Shaping a nanobody against a TetR family regulator

An arginine on one of the target's helices gives this site its character: it has a charged tip and a long, greasy stem, and sits among leucines and phenylalanines, with acidic and polar residues nearby. The target is a TetR family transcriptional regulator from Granulicella, possibly just one domain of it. All structures and binding effects described here come from computation, not from experiment.

Target sequence: MEQVEAQVEAVDTREPIDPRVRRTRQMLQNALDQLLSEKDFDKISVQDIADKATLHRATFYDHYPDKFALLECLVGGRFRGLLAKRNISFSGCDGALQAIALGVCDFITSIPGADCGSQRQLEGHMESAVIAVVRRILLEGMAKHPPVSMRPELIASAASWAIYGVAKEWMHTPKRPPAEEIVTKIEKLVSPILSAGR

Starting nanobody: QVQLQESGGGLVQAGGSLRLSCAASGSTSDIDRMGWYRQAPGKEREFVATINSDGSTNYADSVKGRFTISRDNAKNTVYLQMNSLKPEDTAVYYCAVAIDVGGYVIFLFQYWGQGTQVTVSS

The two are predicted to dock like this:
């Protein structure tokens, strides 16, 4: 992990991003996405990414400190897009936790079926990126009605890891039930965590 | 849900040609990236070629100039034209399809075919 714990949040700063910066970052993310379909992440260099994006290597370092930061931003951005579709589909504040949990289940099930190489080391970075997105969403949701007796960061961290951990256990369960069923259990487990500071 | 059916494999002499086809059926409107992978006995499955929804293509170095990937969106079919075949090309060839689930699931292929055997004799 590089110097900034929340690398996804760091590149998605509060300040507006120059449209040229946004486009360049998208070009780098698309290049990495294509290269990952071709070879293992361990064998992908920053030079490979810059070449695929038709950019200079120096331009890469203007935007990302290394390929791991790029990967986490790519995965986090894609997961946010998946959640936006789910939130629109459920169209309710009462369904927000359910939508998040379904999105995590969708994400986890999309990983194992496409593993055609030794990309197991990627799993940790992808997990970290998804958990960070969930944590941010939960923090933003709590800002409207902040907890009074506990730091919202503790609540969001505990809940985001719990959501991911239960979904991951579900994914490794033989003859696992449909995602909709495990989401109900995630809600039962996580709702007390979200209420803990009241 | 997408179902994939490969065809066109077989036995061919070195220097010969084969054309593989993979027809997708079911919920095909969201198909994005399509690809071909291969697995030789005792080896891991390896990348051969991909084609994106915008028509852009990528190839493994070992097949560049000899293999051509193409797609027919009206038939939901991806093709692999294999020319100048070598004994090293002997493998089971798998087609794969990635669907757009909103926000793109990176590099992940959700649907895979059962494979078709290609054998290149010297």
């Amino acid at each position: 992990m590089e110097q900034v714990e929340a690398q996804v949040e760091a590149v998605d700063t509060r300040e507006p991003i120059d449209p040229r910066v946004r486009r360049t970052r998208q070009m780098l993310q698309n290049a990495l996405d294509q290269l990952l379909s071709e070879k293992d992440f361990d064998k992908i260099s920053v030079q490979d990414i810059a070449d695929k994006a038709t950019l200079h290597r120096a331009t890469f370092y203007d935007h990302y400190p290394d390929k791991f930061a790029l990967l986490e931003c790519l995965v986090g951005g894609r997961f946010r897009g998946l959640l936006a579709k789910r939130n629109i589909s459920f169209s309710g504040c009462d369904g927000a936790l359910q939508a998040i949990a379904l999105g995590v289940c969708d994400f986890i099930t999309s990983i194992p079926g496409a593993d055609c190489g030794s990309q197991r080391q990627l799993e940790g970075h992808m997990e970290s990126a998804v958990i960070a997105v969930v944590r941010r969403i939960l923090l933003e949701g709590m800002a409207k009605h902040p907890p009074v007796s506990m730091r919202p960061e503790l609540i969001a961290s505990a809940a985001s890891w719990a959501i991911y951990g239960v979904a991951k256990e579900w994914m490794h369960t033989p003859k696992r039930p449909p995602a909709e069923e495990i989401v109900t259990k995630i809600e039962k487990l996580v709702s007390p965590i979200l209420s803990a500071g009241r | 849900q997408v179902q994939l059916q490969e065809s066109g494999g077989g036995l061919v002499q070195a220097g010969g040609s084969l054309r593989l086809s993979c027809a997708a059926s079911g919920s095909t409107s969201d198909i994005d990236r399509m690809g071909w992978y291969r697995q030789a006995p005792g080896k891991e499955r390896e990348f051969v070629a991909t084609i994106n929804s915008d028509g852009s293509t990528n190839y493994a170095d070992s097949v560049k100039g000899r293999f051509t990937i193409s797609r027919d969106n009206a038939k939901n079919t991806v093709y692999l034209q294999m020319n100048s075949l070598k004994p090293e090309d002997t493998a089971v060839y798998y087609c794969a399809v990635a669907i757009d689930v909103g926000g793109y699931v990176i590099f992940l292929f959700q649907y895979w075919g059962q494979g078709t055997q290609v054998t290149v004799s010297s």

Numbering runs sequentially along each chain, without an antibody scheme. At the start, the binder's CDR3 loop rests Y104 on that arginine, target R78, and F107 on target L36, L122 and M126. In CDR1, binder R33 forms a salt bridge with target D33, while CDR2 and the framework meet target Q34, S37, E38 and K52. Each step makes swaps in the binder and is compared with the working design, the best so far.

What happens with N52→G + F107→Y? The variant ranks far worse, and no reliable pose emerges. N52 in CDR2 only grazes target Q34, whereas F107 in CDR3 lies against target L36, L122 and M126. Tyrosine would bring a hydroxyl into that oily patch, a plausible cost, though the flexibility of glycine may also matter.

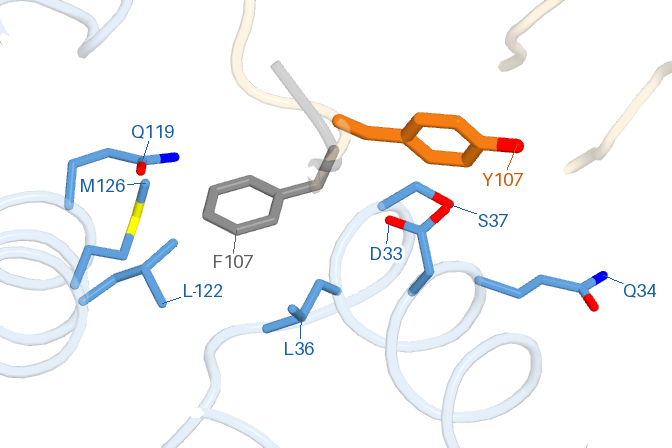
F107→Y near target L36, L122 and M126, with the old side chain gray, the new one orange and target residues blue. The close-ups each come from a single predicted structure, whose polar contacts are dashed; some don't hold up in repeat predictions, and the text doesn't count them.

How does Y104→F + L108→G fare in CDR3? It is a poorer predicted binder, with an uncertain placement. Y104 loses its hydroxyl but keeps the ring that lay on target R78. L108, which brushed target S110 and I111, loses its whole side chain, perhaps loosening the loop. Either could be responsible.

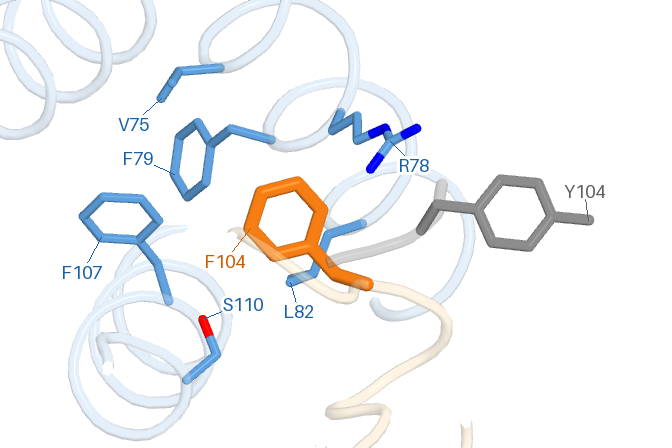
Y104→F beside target R78, F79 and L82.

What about R33→E + G102→L? This pair is computed to be strongly unfavorable, and its pose is unresolved. Glutamate replaces the salt-bridge partner of target D33 with a like charge. G102 in CDR3 made a backbone-to-backbone hydrogen bond with target L82, a close approach that leucine might disturb.

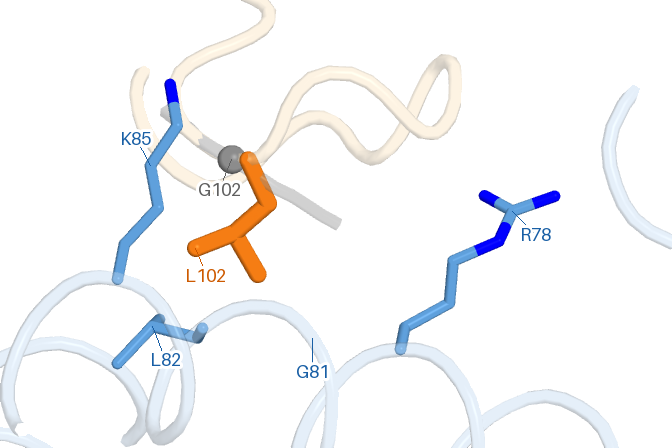
G102→L, laid onto the earlier pose, near target R78, L82 and K85.

Where does N58→L + I106→F land? It ranks far worse, with no dependable arrangement on the target. N58 in CDR2 touched target Q34 and hydrogen-bonded to target K52, a bond leucine's side chain cannot make. I106 in CDR3 only skimmed target D33 and R78, and a rigid ring may fit awkwardly there.

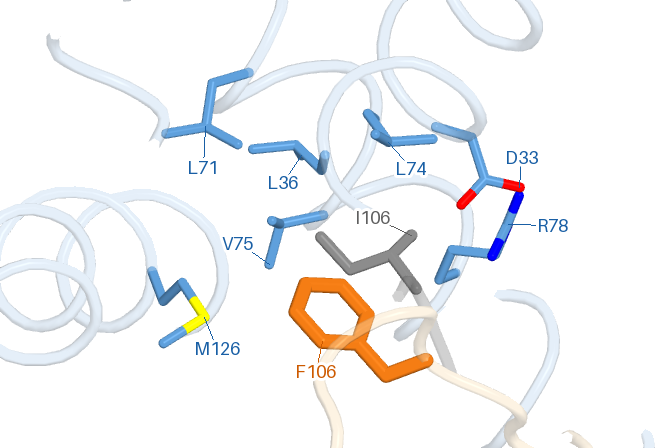
I106→F among target D33, L74, V75 and R78.

What comes of N52→S + V105→T? The result ranks worse. S52 gives up the faint touch on target Q34. In CDR3, V105 had no lasting contact, while T105 makes a backbone hydrogen bond to target R78. Binder V101 also reaches target D106, and Y104 reaches target L82. These added contacts do not explain the decline.

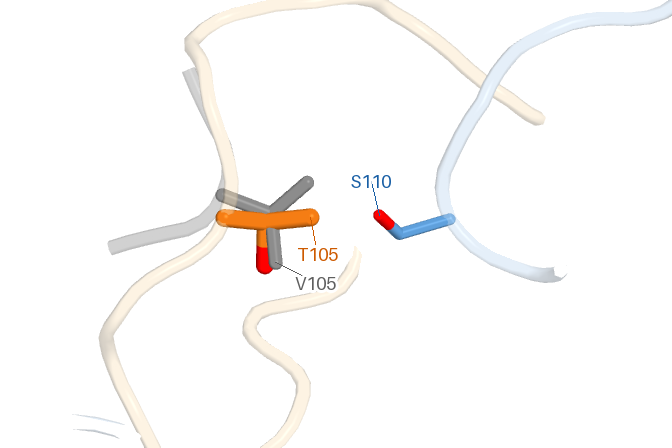
V105→T, shown with target S110.

And R33→H + N52→L? This is a much poorer predicted binder, lacking a trustworthy pose. Histidine is shorter than arginine and mostly uncharged, so it is unlikely to preserve the salt bridge with target D33. Leucine also puts a nonpolar group beside target Q34, so the loss cannot be assigned to one swap.

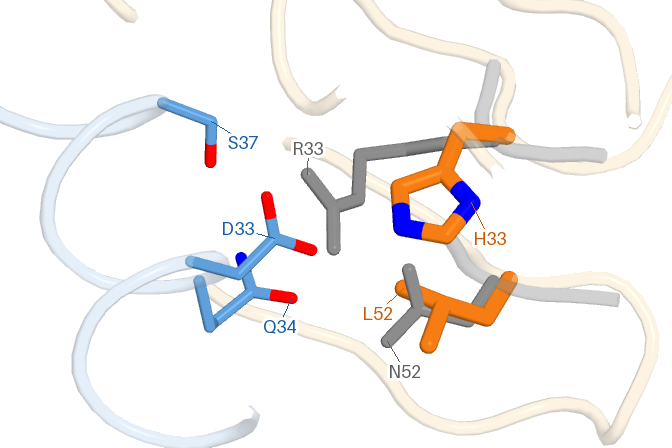
R33→H + N52→L, laid onto the earlier pose, near target D33, Q34 and S37.

What does Y104→D + V105→Y do? The design ranks about the same. Where Y104 rested on target R78, D104 finds no steady partner, despite its opposite charge. Y105, however, lies against target Q29 and L74 and hydrogen-bonds to Q29. One ring's new contacts may offset the other's loss, but the working design stays as it is.

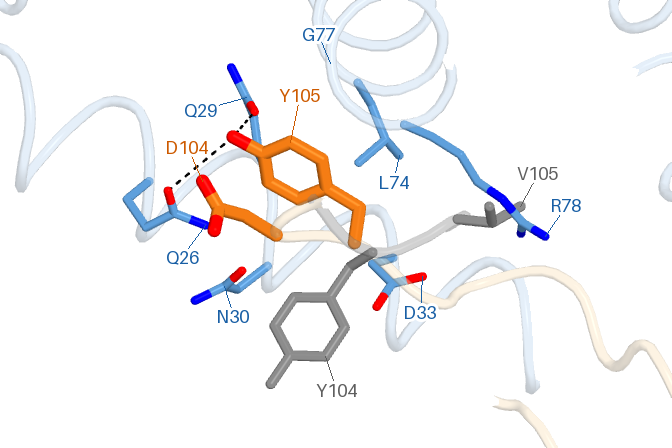
V105→Y + Y104→D, with the old binder laid onto the new pose, near target Q29, L74 and R78.

How does Y104→W + F107→N compare? It is computed to be unfavorable, and its position on the target is unclear. Tryptophan enlarges the ring that sat on target R78. Asparagine offers a small polar amide to target L36, L122 and M126, which seems a poor substitute for phenylalanine, although the two effects are not separated.

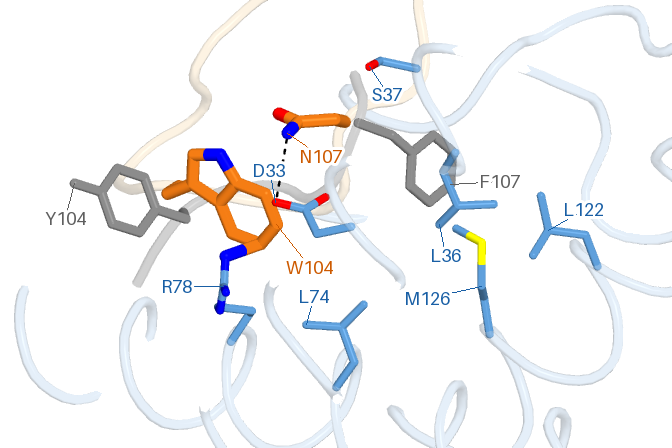
F107→N + Y104→W near target L36, R78, L122 and M126.

What follows from G103→A + L108→A? The variant ranks far worse and settles into no clear pose. Both CDR3 residues made only glancing contact, G103 with target R78 and L82, and L108 with target S110 and I111. Contacts say little here; the loop's shape may rely on glycine's backbone freedom or leucine's bulk.

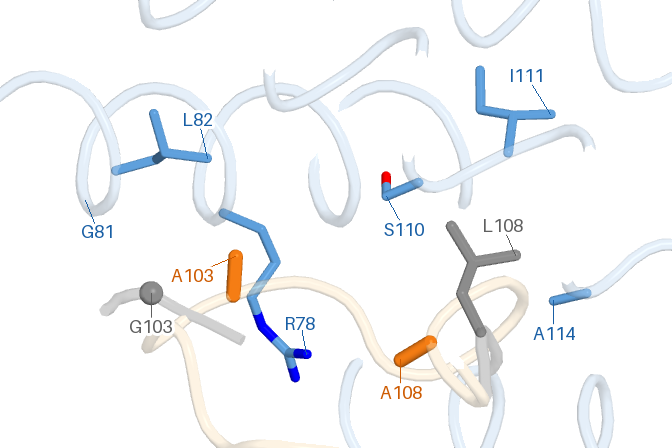
G103→A + L108→A, laid onto the earlier pose, near target R78, L82, S110 and I111.

What is the effect of V105→P + F107→L? This is a far better predicted binder, and it becomes the working design. The pose shifts. Unlike the unengaged valine, P105 lies on target L74 and G77 and makes a backbone hydrogen bond to target R78. L107 keeps the backbone bond to target D33 and the contact with M126, but trades L36 and L122 for the target's L74, V75, R78 and F107.

Elsewhere, binder D30 gains a salt bridge with target K85, and R33 adds hydrogen bonds to target S37 and the backbone of D33. Proline may stiffen the loop while leucine nestles between nonpolar side chains, but the credit belongs to the pair.

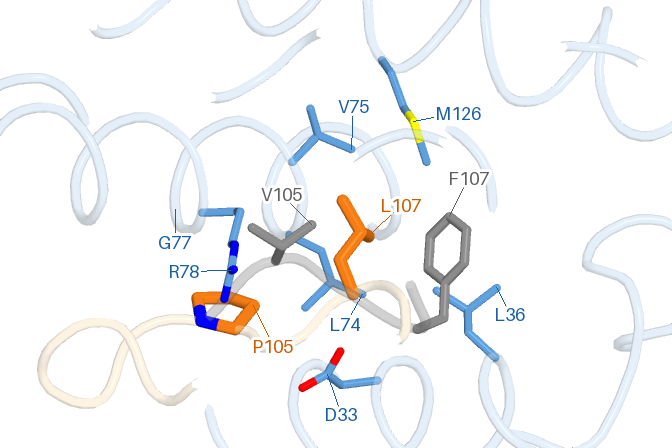
F107→L + V105→P among target D33, L74, V75, G77, R78 and M126.

What does P105→L + F109→L bring? It ranks far worse. The pose moves again: L105 retains the backbone bond to target R78 but leaves L74 and G77 for target F107 and S110. In CDR3, F109 had rested on target S37, which L109 only brushes. Binder D30 loses its bridge to target K85, and R33 its bond to target S37. New links, from binder E44 to target K43 and binder G102 to target K85, apparently do not compensate.

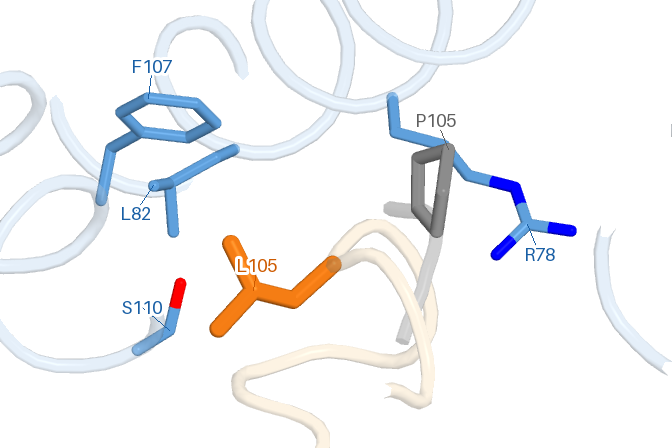
P105→L, with the old binder laid onto the new pose, near target R78, F107 and S110.

How about N58→H + D100→E? The pair is computed to be unfavorable. H58 still touches target Q34 and now hydrogen-bonds to it, but the bond to target K52 is gone. In CDR3, E100 loses the slight contact D100 had with target K85. Binder D30's bridge to K85 and I99's backbone bond to target R78 also disappear, which may outweigh the packing gained by V101 and Y104.

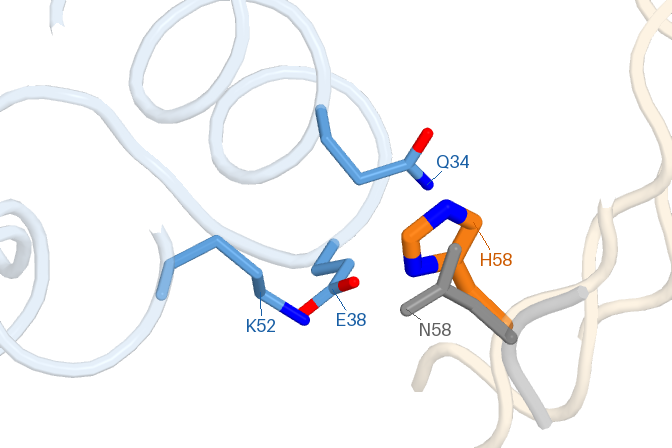
N58→H beside target Q34, E38 and K52.

Where does P105→S + I106→P leave the design? It ranks better, and both swaps join the working design. With another shift in pose, S105 keeps the backbone bond to target R78 and leans on that residue instead of L74 and G77. P106 gives up isoleucine's backbone bond to target D33 and merely skims R78 and S110.

Binder E44 gains a salt bridge with target K43, and V101 settles on target D106 and T109, while D30 loses target K85 and R33 loses target Q34. Moving the proline along by one position may reseat the loop, which would explain a gain with so little contact from P106 itself.

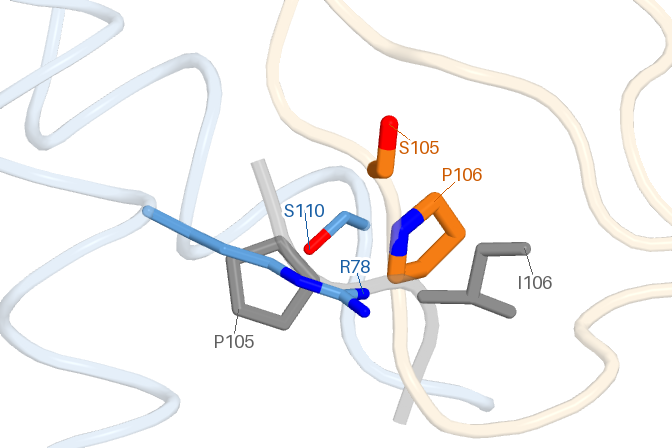
P105→S + I106→P, with the old binder laid onto the new pose, near target R78 and S110.

What happens with Y104→R + L108→V? The outcome is a much poorer predicted binder with no well-defined pose. By now Y104 is surrounded by target R78, F79, L82, F107 and S110, so arginine would put a positive charge among nonpolar groups and beside another arginine. L108 lies on target P112 and L122, which the shorter valine may not reach.

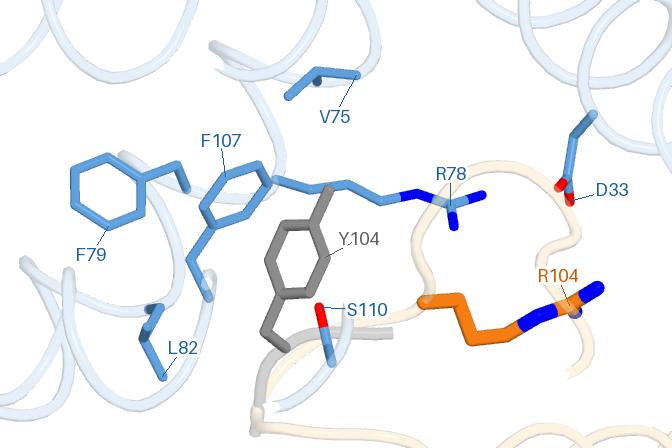
Y104→R, laid onto the earlier pose, among target R78, F79, L82 and F107.

How does R33→Y + V101→E turn out? It ranks far worse, and the binder cannot be placed reliably. Tyrosine has no charge to pair with target D33. V101 in CDR3 sat against target D106, T109 and S110, where glutamate would approach a like charge. Both swaps plausibly work against the site's acidic residues.

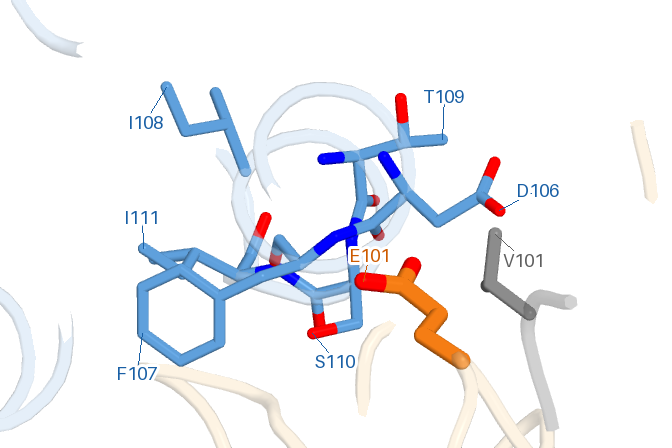
V101→E, laid onto the earlier pose, near target D106, T109 and S110.

And G103→L + S105→D? These swaps are computed to be strongly unfavorable, leaving the pose in doubt. G103 lay lightly against target L82 and K85, and leucine may crowd or bend the loop. S105 touched target R78 and shared a backbone bond with it. Aspartate could attract that arginine, but its charge might be costly beside the nonpolar residues nearby.

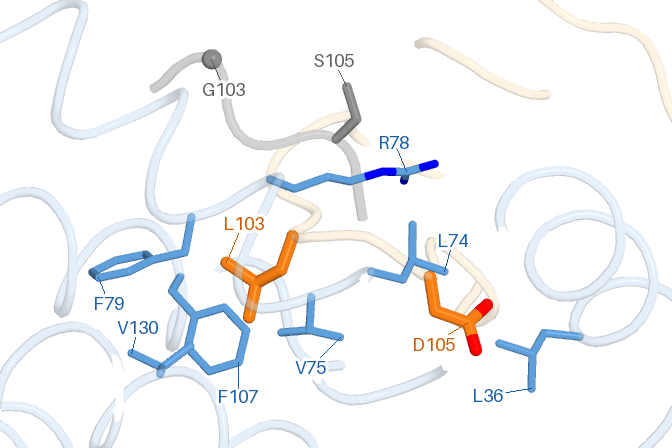
S105→D + G103→L, laid onto the earlier pose, near target L74, V75, R78 and F79.

What results from R33→K + G102→R? The ranking is essentially unchanged, and the working design stands. K33 hydrogen-bonds to target S37 in place of the salt bridge with D33. Where glycine had only faint contacts, R102 forms salt bridges with target D106 and E180 and a backbone bond to target R86, though it also nears R86's positive charge. Binder G103 gains a backbone bond to target K85, while Q110 loses its bond to target S110. The gains and losses may cancel.

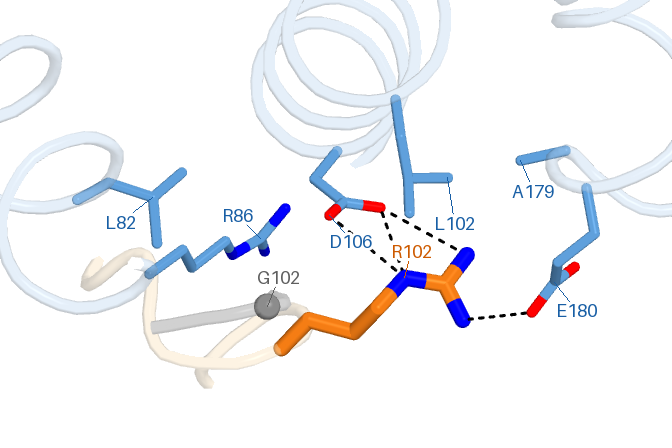
G102→R near target R86, D106 and E180.

The best design overall carries V105→S + I106→P + F107→L, all in CDR3. It ranks far better than the start, and its interface is predicted with confidence.

Final nanobody: QVQLQESGGGLVQAGGSLRLSCAASGSTSDIDRMGWYRQAPGKEREFVATINSDGSTNYADSVKGRFTISRDNAKNTVYLQMNSLKPEDTAVYYCAVAIDVGGYSPLLFQYWGQGTQVTVSS

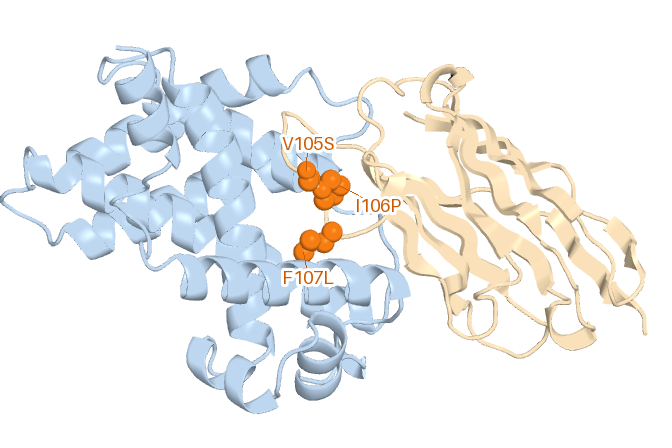
The final complex, with the target pale blue, the binder pale orange and side chains that differ from the start as orange spheres.

The predictions favor a CDR3 that fits nonpolar side chains around target R78. Binder Y104 supplies a ring against target R78, F79, L82 and F107, and L107 an aliphatic group against target D33, L36 and L74. Binder V101 covers target D106, T109 and S110, and L108 meets target P112 and L122. Both improvements place a proline at 105 or 106. A backbone bond from 105 to R78 accompanies them, but also appears in poorer variants, so it is not enough alone.

Around this core, the favored design pairs binder R33 with target D33 and binder E44 with target K43. Binder N58, Y37 and Q110 hydrogen-bond to target Q34, S37 and S110 respectively, and framework F47 rests on target E38.

The predictions lean against polar side chains at binder 107, smaller ones at 108, replacing G103, an acid at 101, and giving up the positive charge at 33. Every swap was made alongside another, so these cautions are inferences about what this target is predicted to prefer.